Interviewer: The target is a nucleotidyltransferase from Phycisphaerae: MVKQELTTRLRTAIEHSPYRPSIKSVAVFGSHLHGTAGPDSDIDVLIDFTPEATIGLLEFIEIQEQLTAALGRKVDLLTPQSLSKYFRNQVLHEAQPVYEA

The starting nanobody, numbered sequentially like the target, is: QVQLAESGGGLVQPGGSLRLSCSASGGTFDFRIMGWYRQAPGKQRELVASIFTDSGGGTNYADSVKGRFTISRDNVEKRVYLEMNNLKPEDTAVYYCNALNKYNLYWGQGTQVTVSS

Structure prediction before any mutation:
């Protein structure tokens, strides 16, 4: 279960991001879903981009840093394609949606 | 320490083709994004292409290269490639490979591509 304050902050950060037009969806997964997160644990965030998006490594880092600042916690930003194929389906099934374009 | 090394640059006529290769050494090949940036003289470094997976999904291209350039990666050989077709003088630049794992960004030293008639 992801806390409502965390999901609200994350959604607000995405809605105000200059990259919002490139973002198709955002969800939270990992230890914050399973209640195993410590107070300083990274927040695992799954981001999916639109087909038209032109997102390189520098833009990806900038988004990750913007979300980190908004949440006050380190964000581990991943795409569905960067997930291990052994865990991808489980993560996609369990992830809690936060933003849909 | 991860090191990236580019190869395959050179001089080519307009309309020609080149294939750039970037090898990774000195660490695990666990990059979440790999890509190519380029820098022409007097210009800022700009994105050319990026790739999130070796299975063909998650590629991005600058508008100026769409349809002409193809990025791919090979996790077994620890390489990323840029296949450049129908090259134009405007493609003349130093091409840099880069890669991002969880929080660390790595750059290669660059390879020169020159397109001239």
């Amino acid at each position: 279960m992801v806390k409502q304050e965390l999901t609200t902050r994350l959604r607000t950060a995405i809605e105000h991001s200059p990259y919002r037009p490139s973002i198709k969806s955002v969800a939270v997964f990992g230890s914050h879903l399973h209640g195993t997160a410590g107070p300083d644990s990274d927040i695992d965030v799954l981001i999916d981009f639109t087909p038209e998006a032109t997102i390189g490594l520098l833009e990806f880092i900038e988004i990750q840093e913007q979300l980190t600042a908004a949440l006050g916690r380190k964000v581990d930003l991943l795409t569905p394609q960067s997930l291990s194929k052994y865990f991808r389906n489980q993560v996609l099934h369990e992830a809690q949606p936060v933003y849909e374009a | 320490q991860v090191q990236l090394a580019e190869s395959g640059g050179g001089l080519v006529q307009p309309g020609g083709s080149l294939r750039l290769s970037c090898s990774a050494s000195g660490g695990t090949f666990d990059f979440r994004i790999m890509g190519w940036y380029r820098q022409a003289p007097g210009k800022q470094r700009e994105l050319v292409a990026s790739i999130f997976t070796d299975s063909g999904g998650g590629t991005n291209y600058a508008d100026s290269v769409k349809g002409r350039f193809t990025i791919s990666r090979d996790n077994v050989e620890k390489r990323v490639y840029l296949e450049m077709n129908n090259l134009k003088p405007e493609d003349t630049a130093v091409y840099y490979c880069n890669a991002l794992n969880k929080y660390n960004l790595y750059w290669g030293q660059g390879t020169q591509v020159t397109v001239s008639s």

Designer: All structures and binding effects here are model predictions, and experiments might show something different.

Interviewer: What does R32F/T53S/K102Q do in the first round?

Designer: It is predicted to bind far more weakly than the starting design, our reference. There, binder R32 in CDR1 forms a salt bridge with target D76, K102 in CDR3 pairs with D42 and D76, and T53 in CDR2 touches Q81. The variant has no reliable placement. Removing both positive charges near those aspartates may contribute.

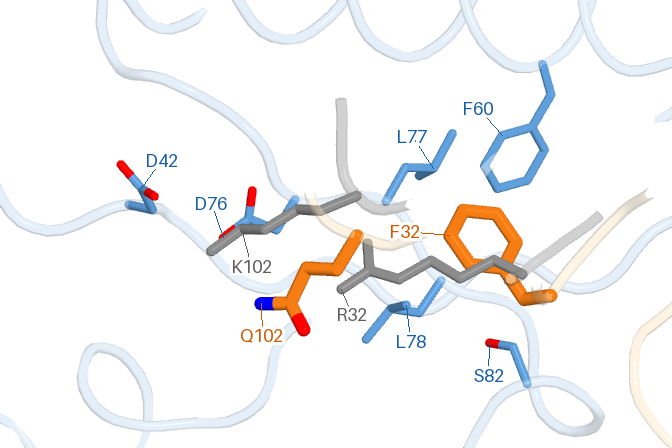
R32F and K102Q near target D42, D76 and L78, with old side chains gray, new ones orange and target residues blue. Only one of the repeated predictions is pictured each time, with dashes for its possible hydrogen bonds; the text goes by what most predictions agree on, which may be fewer bonds.

Interviewer: And R32A/K102R/L105P?

Designer: That is a poorer predicted binder. Arginine preserves the charge at binder 102, but alanine cannot bridge to target D76. Proline replaces a CDR3 leucine lying against target L57 and I61. The modelled complex is uncertain, so contacts cannot single out a cause.

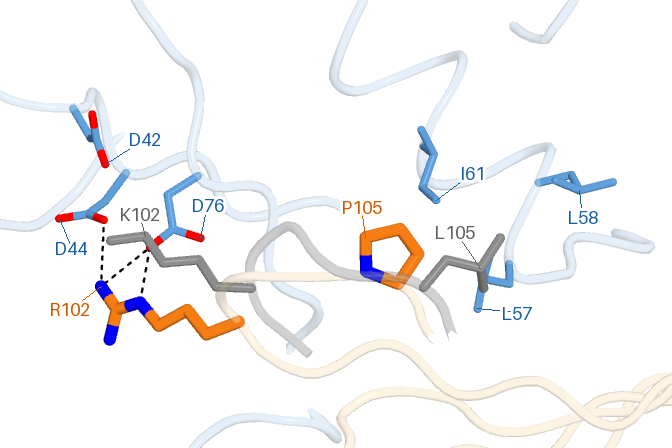
K102R and L105P near target D42, D76, L57 and I61.

Interviewer: What about R32K/G35M/Y103N?

Designer: It is predicted to bind much more weakly, with no dependable pose. Binder Y103 in CDR3 hydrogen-bonds to target D42 and rests against Q64 and K74, a span asparagine probably cannot cover. Methionine also adds bulk in CDR1, where G35 only grazes target L57.

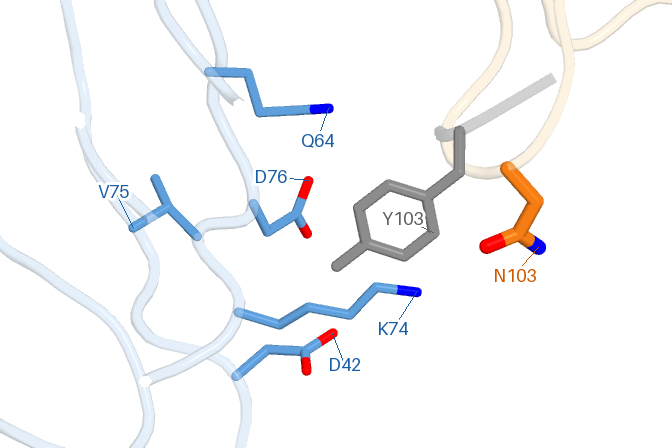
Y103N laid onto the earlier pose, near target D42, Q64 and K74.

Interviewer: How does L100F fare alone?

Designer: It is predicted to bind more tightly and becomes the reference. This CDR3 leucine touches target L57, F60 and I61, while phenylalanine touches L57, I61 and Q64. The larger ring may cover this hydrophobic helix well, though binder Y37 loses its hydrogen bond to target E59, and binder Y103 leaves Q64.

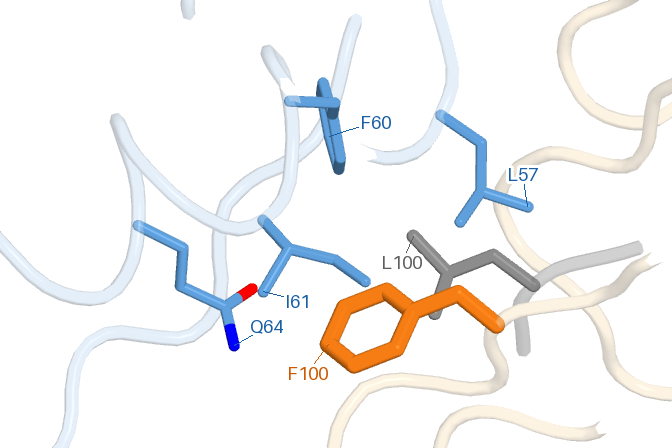
L100F beside target L57, F60, I61 and Q64.

Interviewer: Next comes I33W/N98W/Y103K.

Designer: This is a far poorer predicted binder, and its placement is unresolved. Binder I33 in CDR1 and N98 in CDR3 both touch target L57, so two tryptophans may crowd it. Lysine at 103 also puts a positive charge where tyrosine met target K74.

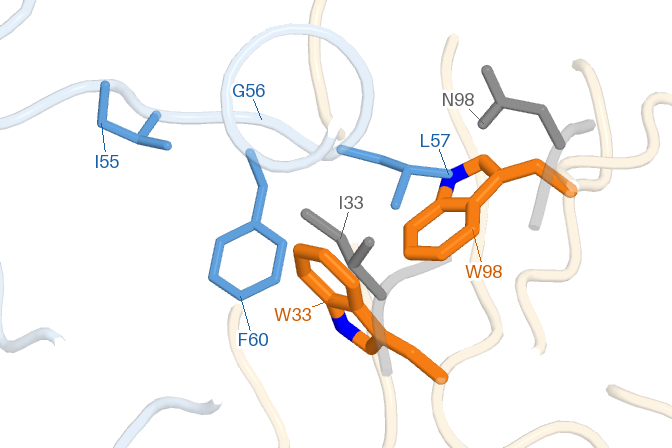
I33W and N98W around target G56, L57 and F60.

Interviewer: What happens with I33L/T53G/L105P?

Designer: It is a better predicted binder, and all three edits carry forward. Binder L33 keeps target L57 and F60 and adds G56. P105 retains the leucine's contacts with L57 and I61, while G53 gives up a hydrogen bond to the Q81 backbone. Binder Y37 regains target E59, though F100 and K102 lose Q64. The hydrophobic fit may improve, but no edit earns individual credit.

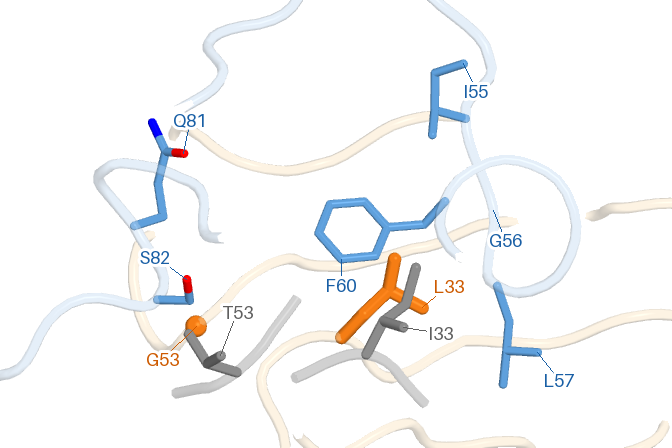
I33L and T53G near target G56, L57, F60 and Q81.

Interviewer: And G57A/P105Q?

Designer: The pair is predicted to bind far more weakly, without a trustworthy pose. Binder G57 in CDR2 only brushes target Q81, although alanine could restrict the loop. Glutamine puts a polar group where P105 met target L57 and I61, plausibly a poor match.

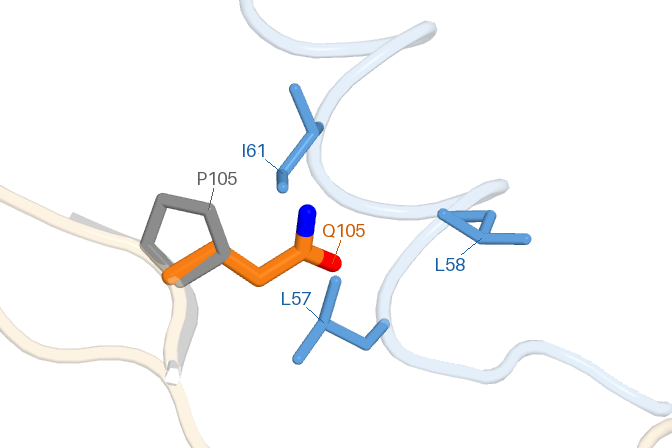
P105Q laid onto the earlier pose, beside target L57, L58 and I61.

Interviewer: What does R32N/F100L/K102H do?

Designer: It is predicted to bind more tightly, making it the new reference. Binder N32 keeps target L78 but loses the D76 salt bridge. H102 trades lysine's salt bridges for a hydrogen bond to D76 and a backbone hydrogen bond with Q64. The restored L100 touches L57, F60 and I61, and binder Y103 picks up target D42, Q64 and K74. Neutral partners apparently can serve these aspartates, so lost charge alone may not explain the first round.

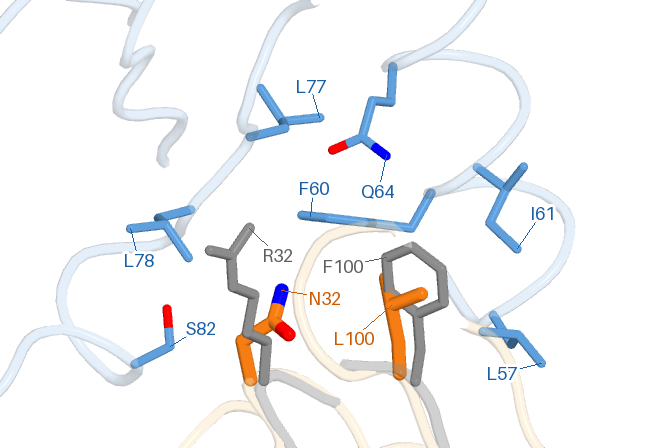
R32N and F100L near target L57, F60, I61 and L78.

Interviewer: How about L33I/D54Y/Y106F?

Designer: That makes a poorer predicted binder. Binder D54 in CDR2 loses a salt bridge with target R88, and tyrosine instead meets Q81 through S84. I33 adds target G56, while CDR3 position 106 loses its faint touch on L57. The salt bridge may be worth more than the new packing, but the edits are not separated.

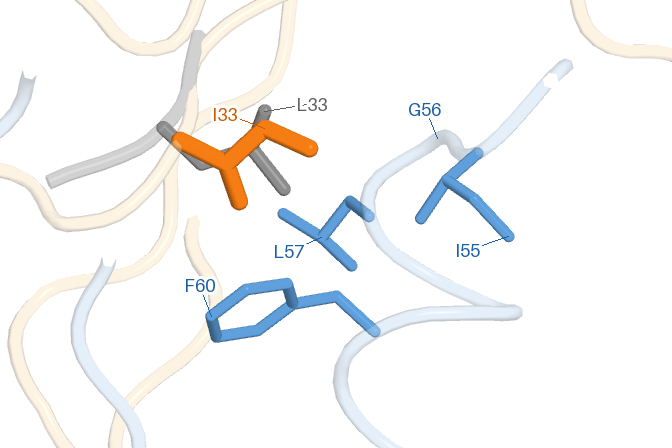
L33I beside target G56, L57 and F60.

Interviewer: And L33I/G57D/P105L?

Designer: It is predicted to bind much more weakly. Binder I33 gains target G56 but loses F60, D57 makes no lasting contact, and L105 keeps L57 and I61. Framework W107 also slips off target L57. Thinner hydrophobic coverage may matter, though these shifts hardly explain so large a drop.

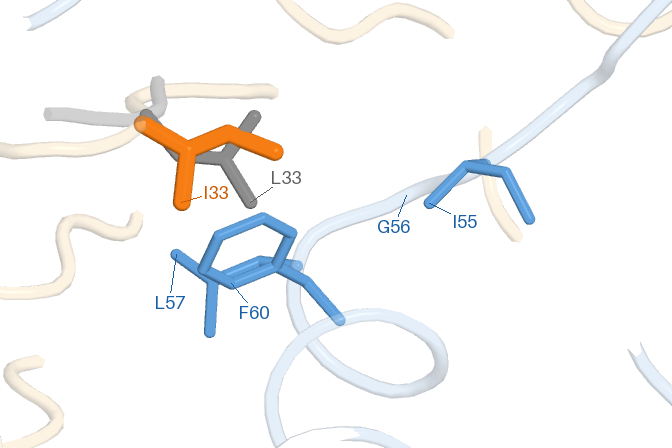
L33I near target I55, G56, L57 and F60.

Interviewer: What comes of F52L/G57H/N98L?

Designer: A far poorer predicted binder, whose position on the target is unclear. Binder F52 in CDR2 nestles among target F49, I55, F60 and T79, and leucine may underfill that space. The changes beside target Q81 and L57 could also contribute.

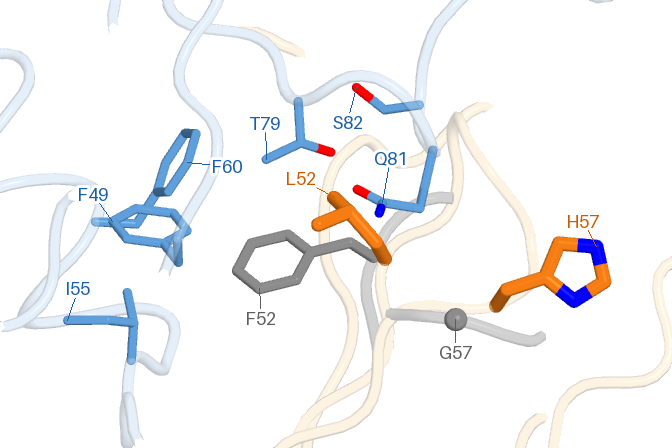
F52L and G57H laid onto the earlier pose, near target F49, I55, F60 and Q81.

Interviewer: Next is L33R/F52K/A99V.

Designer: It is predicted to bind far more weakly, again without a settled pose. Binder L33 and F52 both touch target F60, and burying charges in that nonpolar patch is probably costly. Valine also enlarges CDR3 position 99, which only skims target L57.

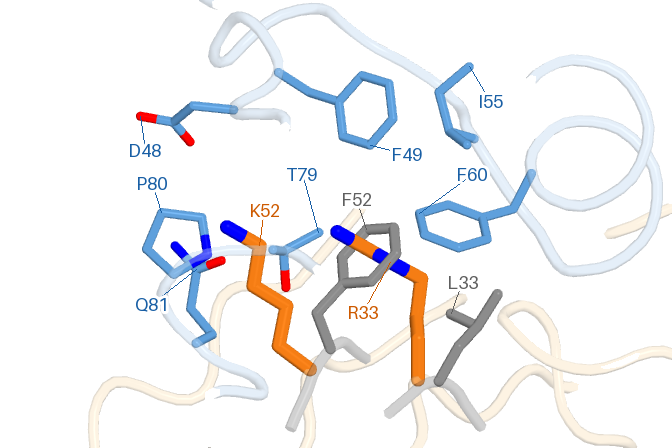
F52K and L33R laid onto the earlier pose, near target F49, I55, F60 and T79.

Interviewer: What about F52D alone?

Designer: It is a much poorer predicted binder. Aspartate hydrogen-bonds to target T79 but abandons F49, I55 and F60, and binder P105 loses target L57. This edit is isolated, suggesting that a polar bond cannot replace the ring's hydrophobic packing.

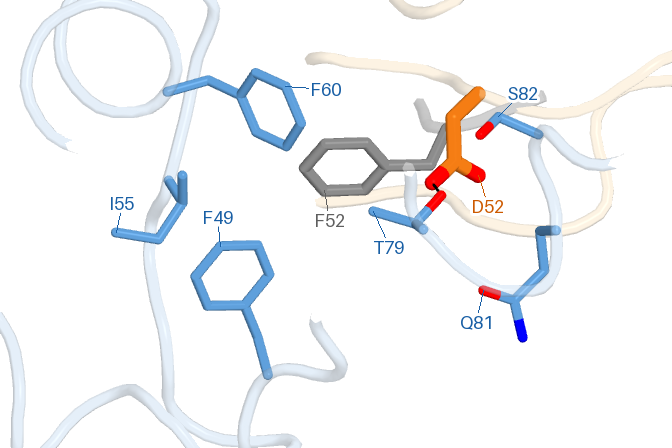
F52D among target F49, I55, F60 and T79.

Interviewer: And G56P/G57D?

Designer: This pair is predicted to bind more tightly and becomes the reference. Binder position 56 has no stable target contact before or after, and D57 grazes target Q81 as glycine did. The contacts don't explain the gain, though replacing two glycines might stiffen CDR2 usefully. G57D also appeared in a much poorer predicted binder, so its companions seem to matter.

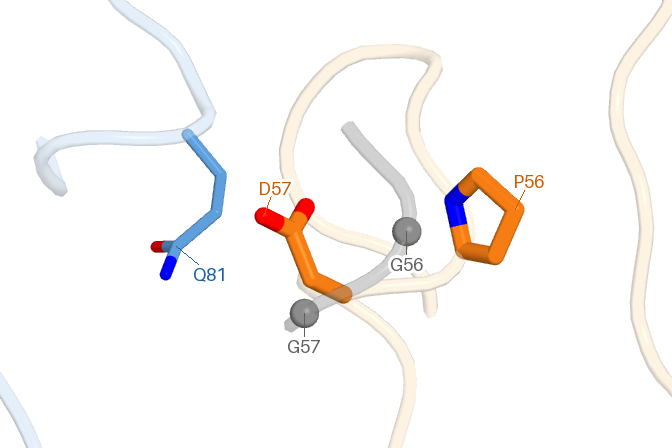
G56P and G57D near target Q81.

Interviewer: How does N98I/H102N fare?

Designer: It is predicted to bind far more weakly, and no convincing complex emerges. Binder H102 hydrogen-bonds to target D76 and lies against L78, which the smaller asparagine may not manage. Branched isoleucine could also fit badly where binder N98 meets target L57.

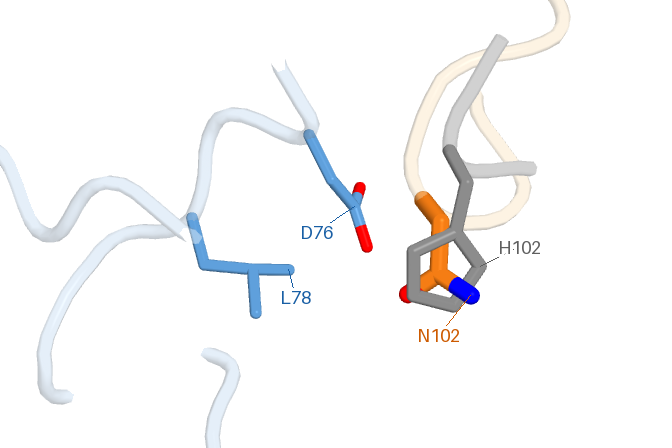
H102N beside target D76 and L78.

Interviewer: And F52L by itself?

Designer: It is a poorer predicted binder. Leucine keeps target F49 and T79 but loses I55 and F60, and framework L47 also leaves target I55. New contacts elsewhere, including binder N32 hydrogen-bonding to the target L77 backbone, apparently don't compensate. Being hydrophobic seems insufficient here without the ring's size and shape.

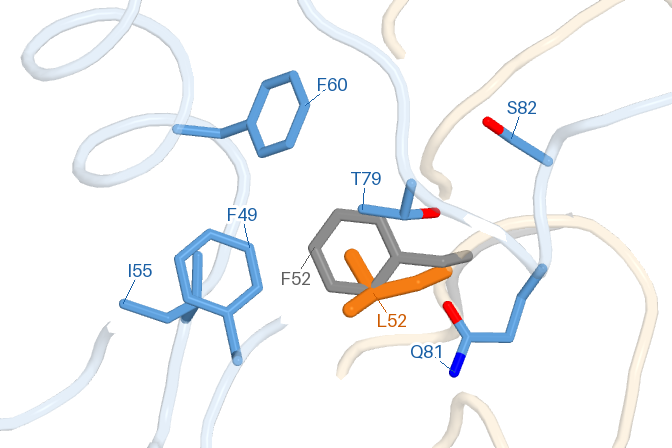
F52L among target F49, I55, F60 and T79.

Interviewer: Which design comes out best overall?

Designer: The reference established by G56P/G57D. It carries R32N/I33L/T53G/G56P/G57D/K102H/L105P and is a far better predicted binder than the start, with a confidently modelled interface: QVQLAESGGGLVQPGGSLRLSCSASGGTFDFNLMGWYRQAPGKQRELVASIFGDSPDGTNYADSVKGRFTISRDNVEKRVYLEMNNLKPEDTAVYYCNALNHYNPYWGQGTQVTVSS

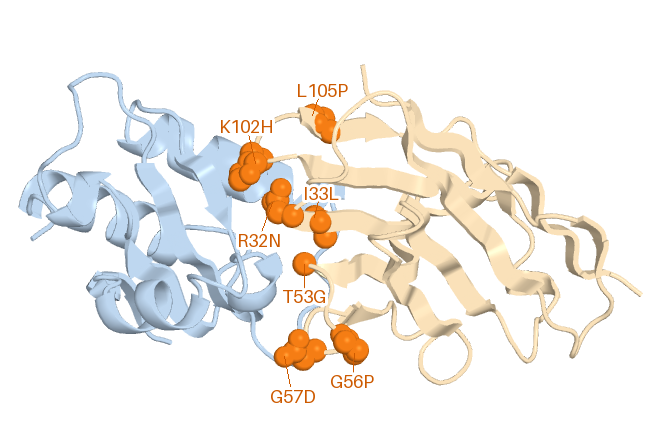
The whole final complex, with the target pale blue, the binder pale orange and side chains that differ from the start as orange spheres.

Interviewer: What does this target want from a binder?

Designer: The predictions favor close hydrophobic coverage of target L57, L58, F60 and I61, supplied by binder L33, L100, P105 and W107. The clearest preference is for phenylalanine at binder 52, against target F49, I55, F60 and T79. Framework Y37 and N60, with S50 in CDR2, hydrogen-bond to the target backbone at I55, L57 and L58, though they were never varied.

At the acidic edge, the favored design uses neutral hydrogen-bonding rings, binder H102 for target D76 and Y103 for D42. It also has P56 and D57 in CDR2, supported only as a pair.

The predictions argue against shrinking or charging binder 52. Less directly, since the edits came in groups, they discourage bulky or charged residues at 33, replacing N98 or Y103, and a polar side chain at 105.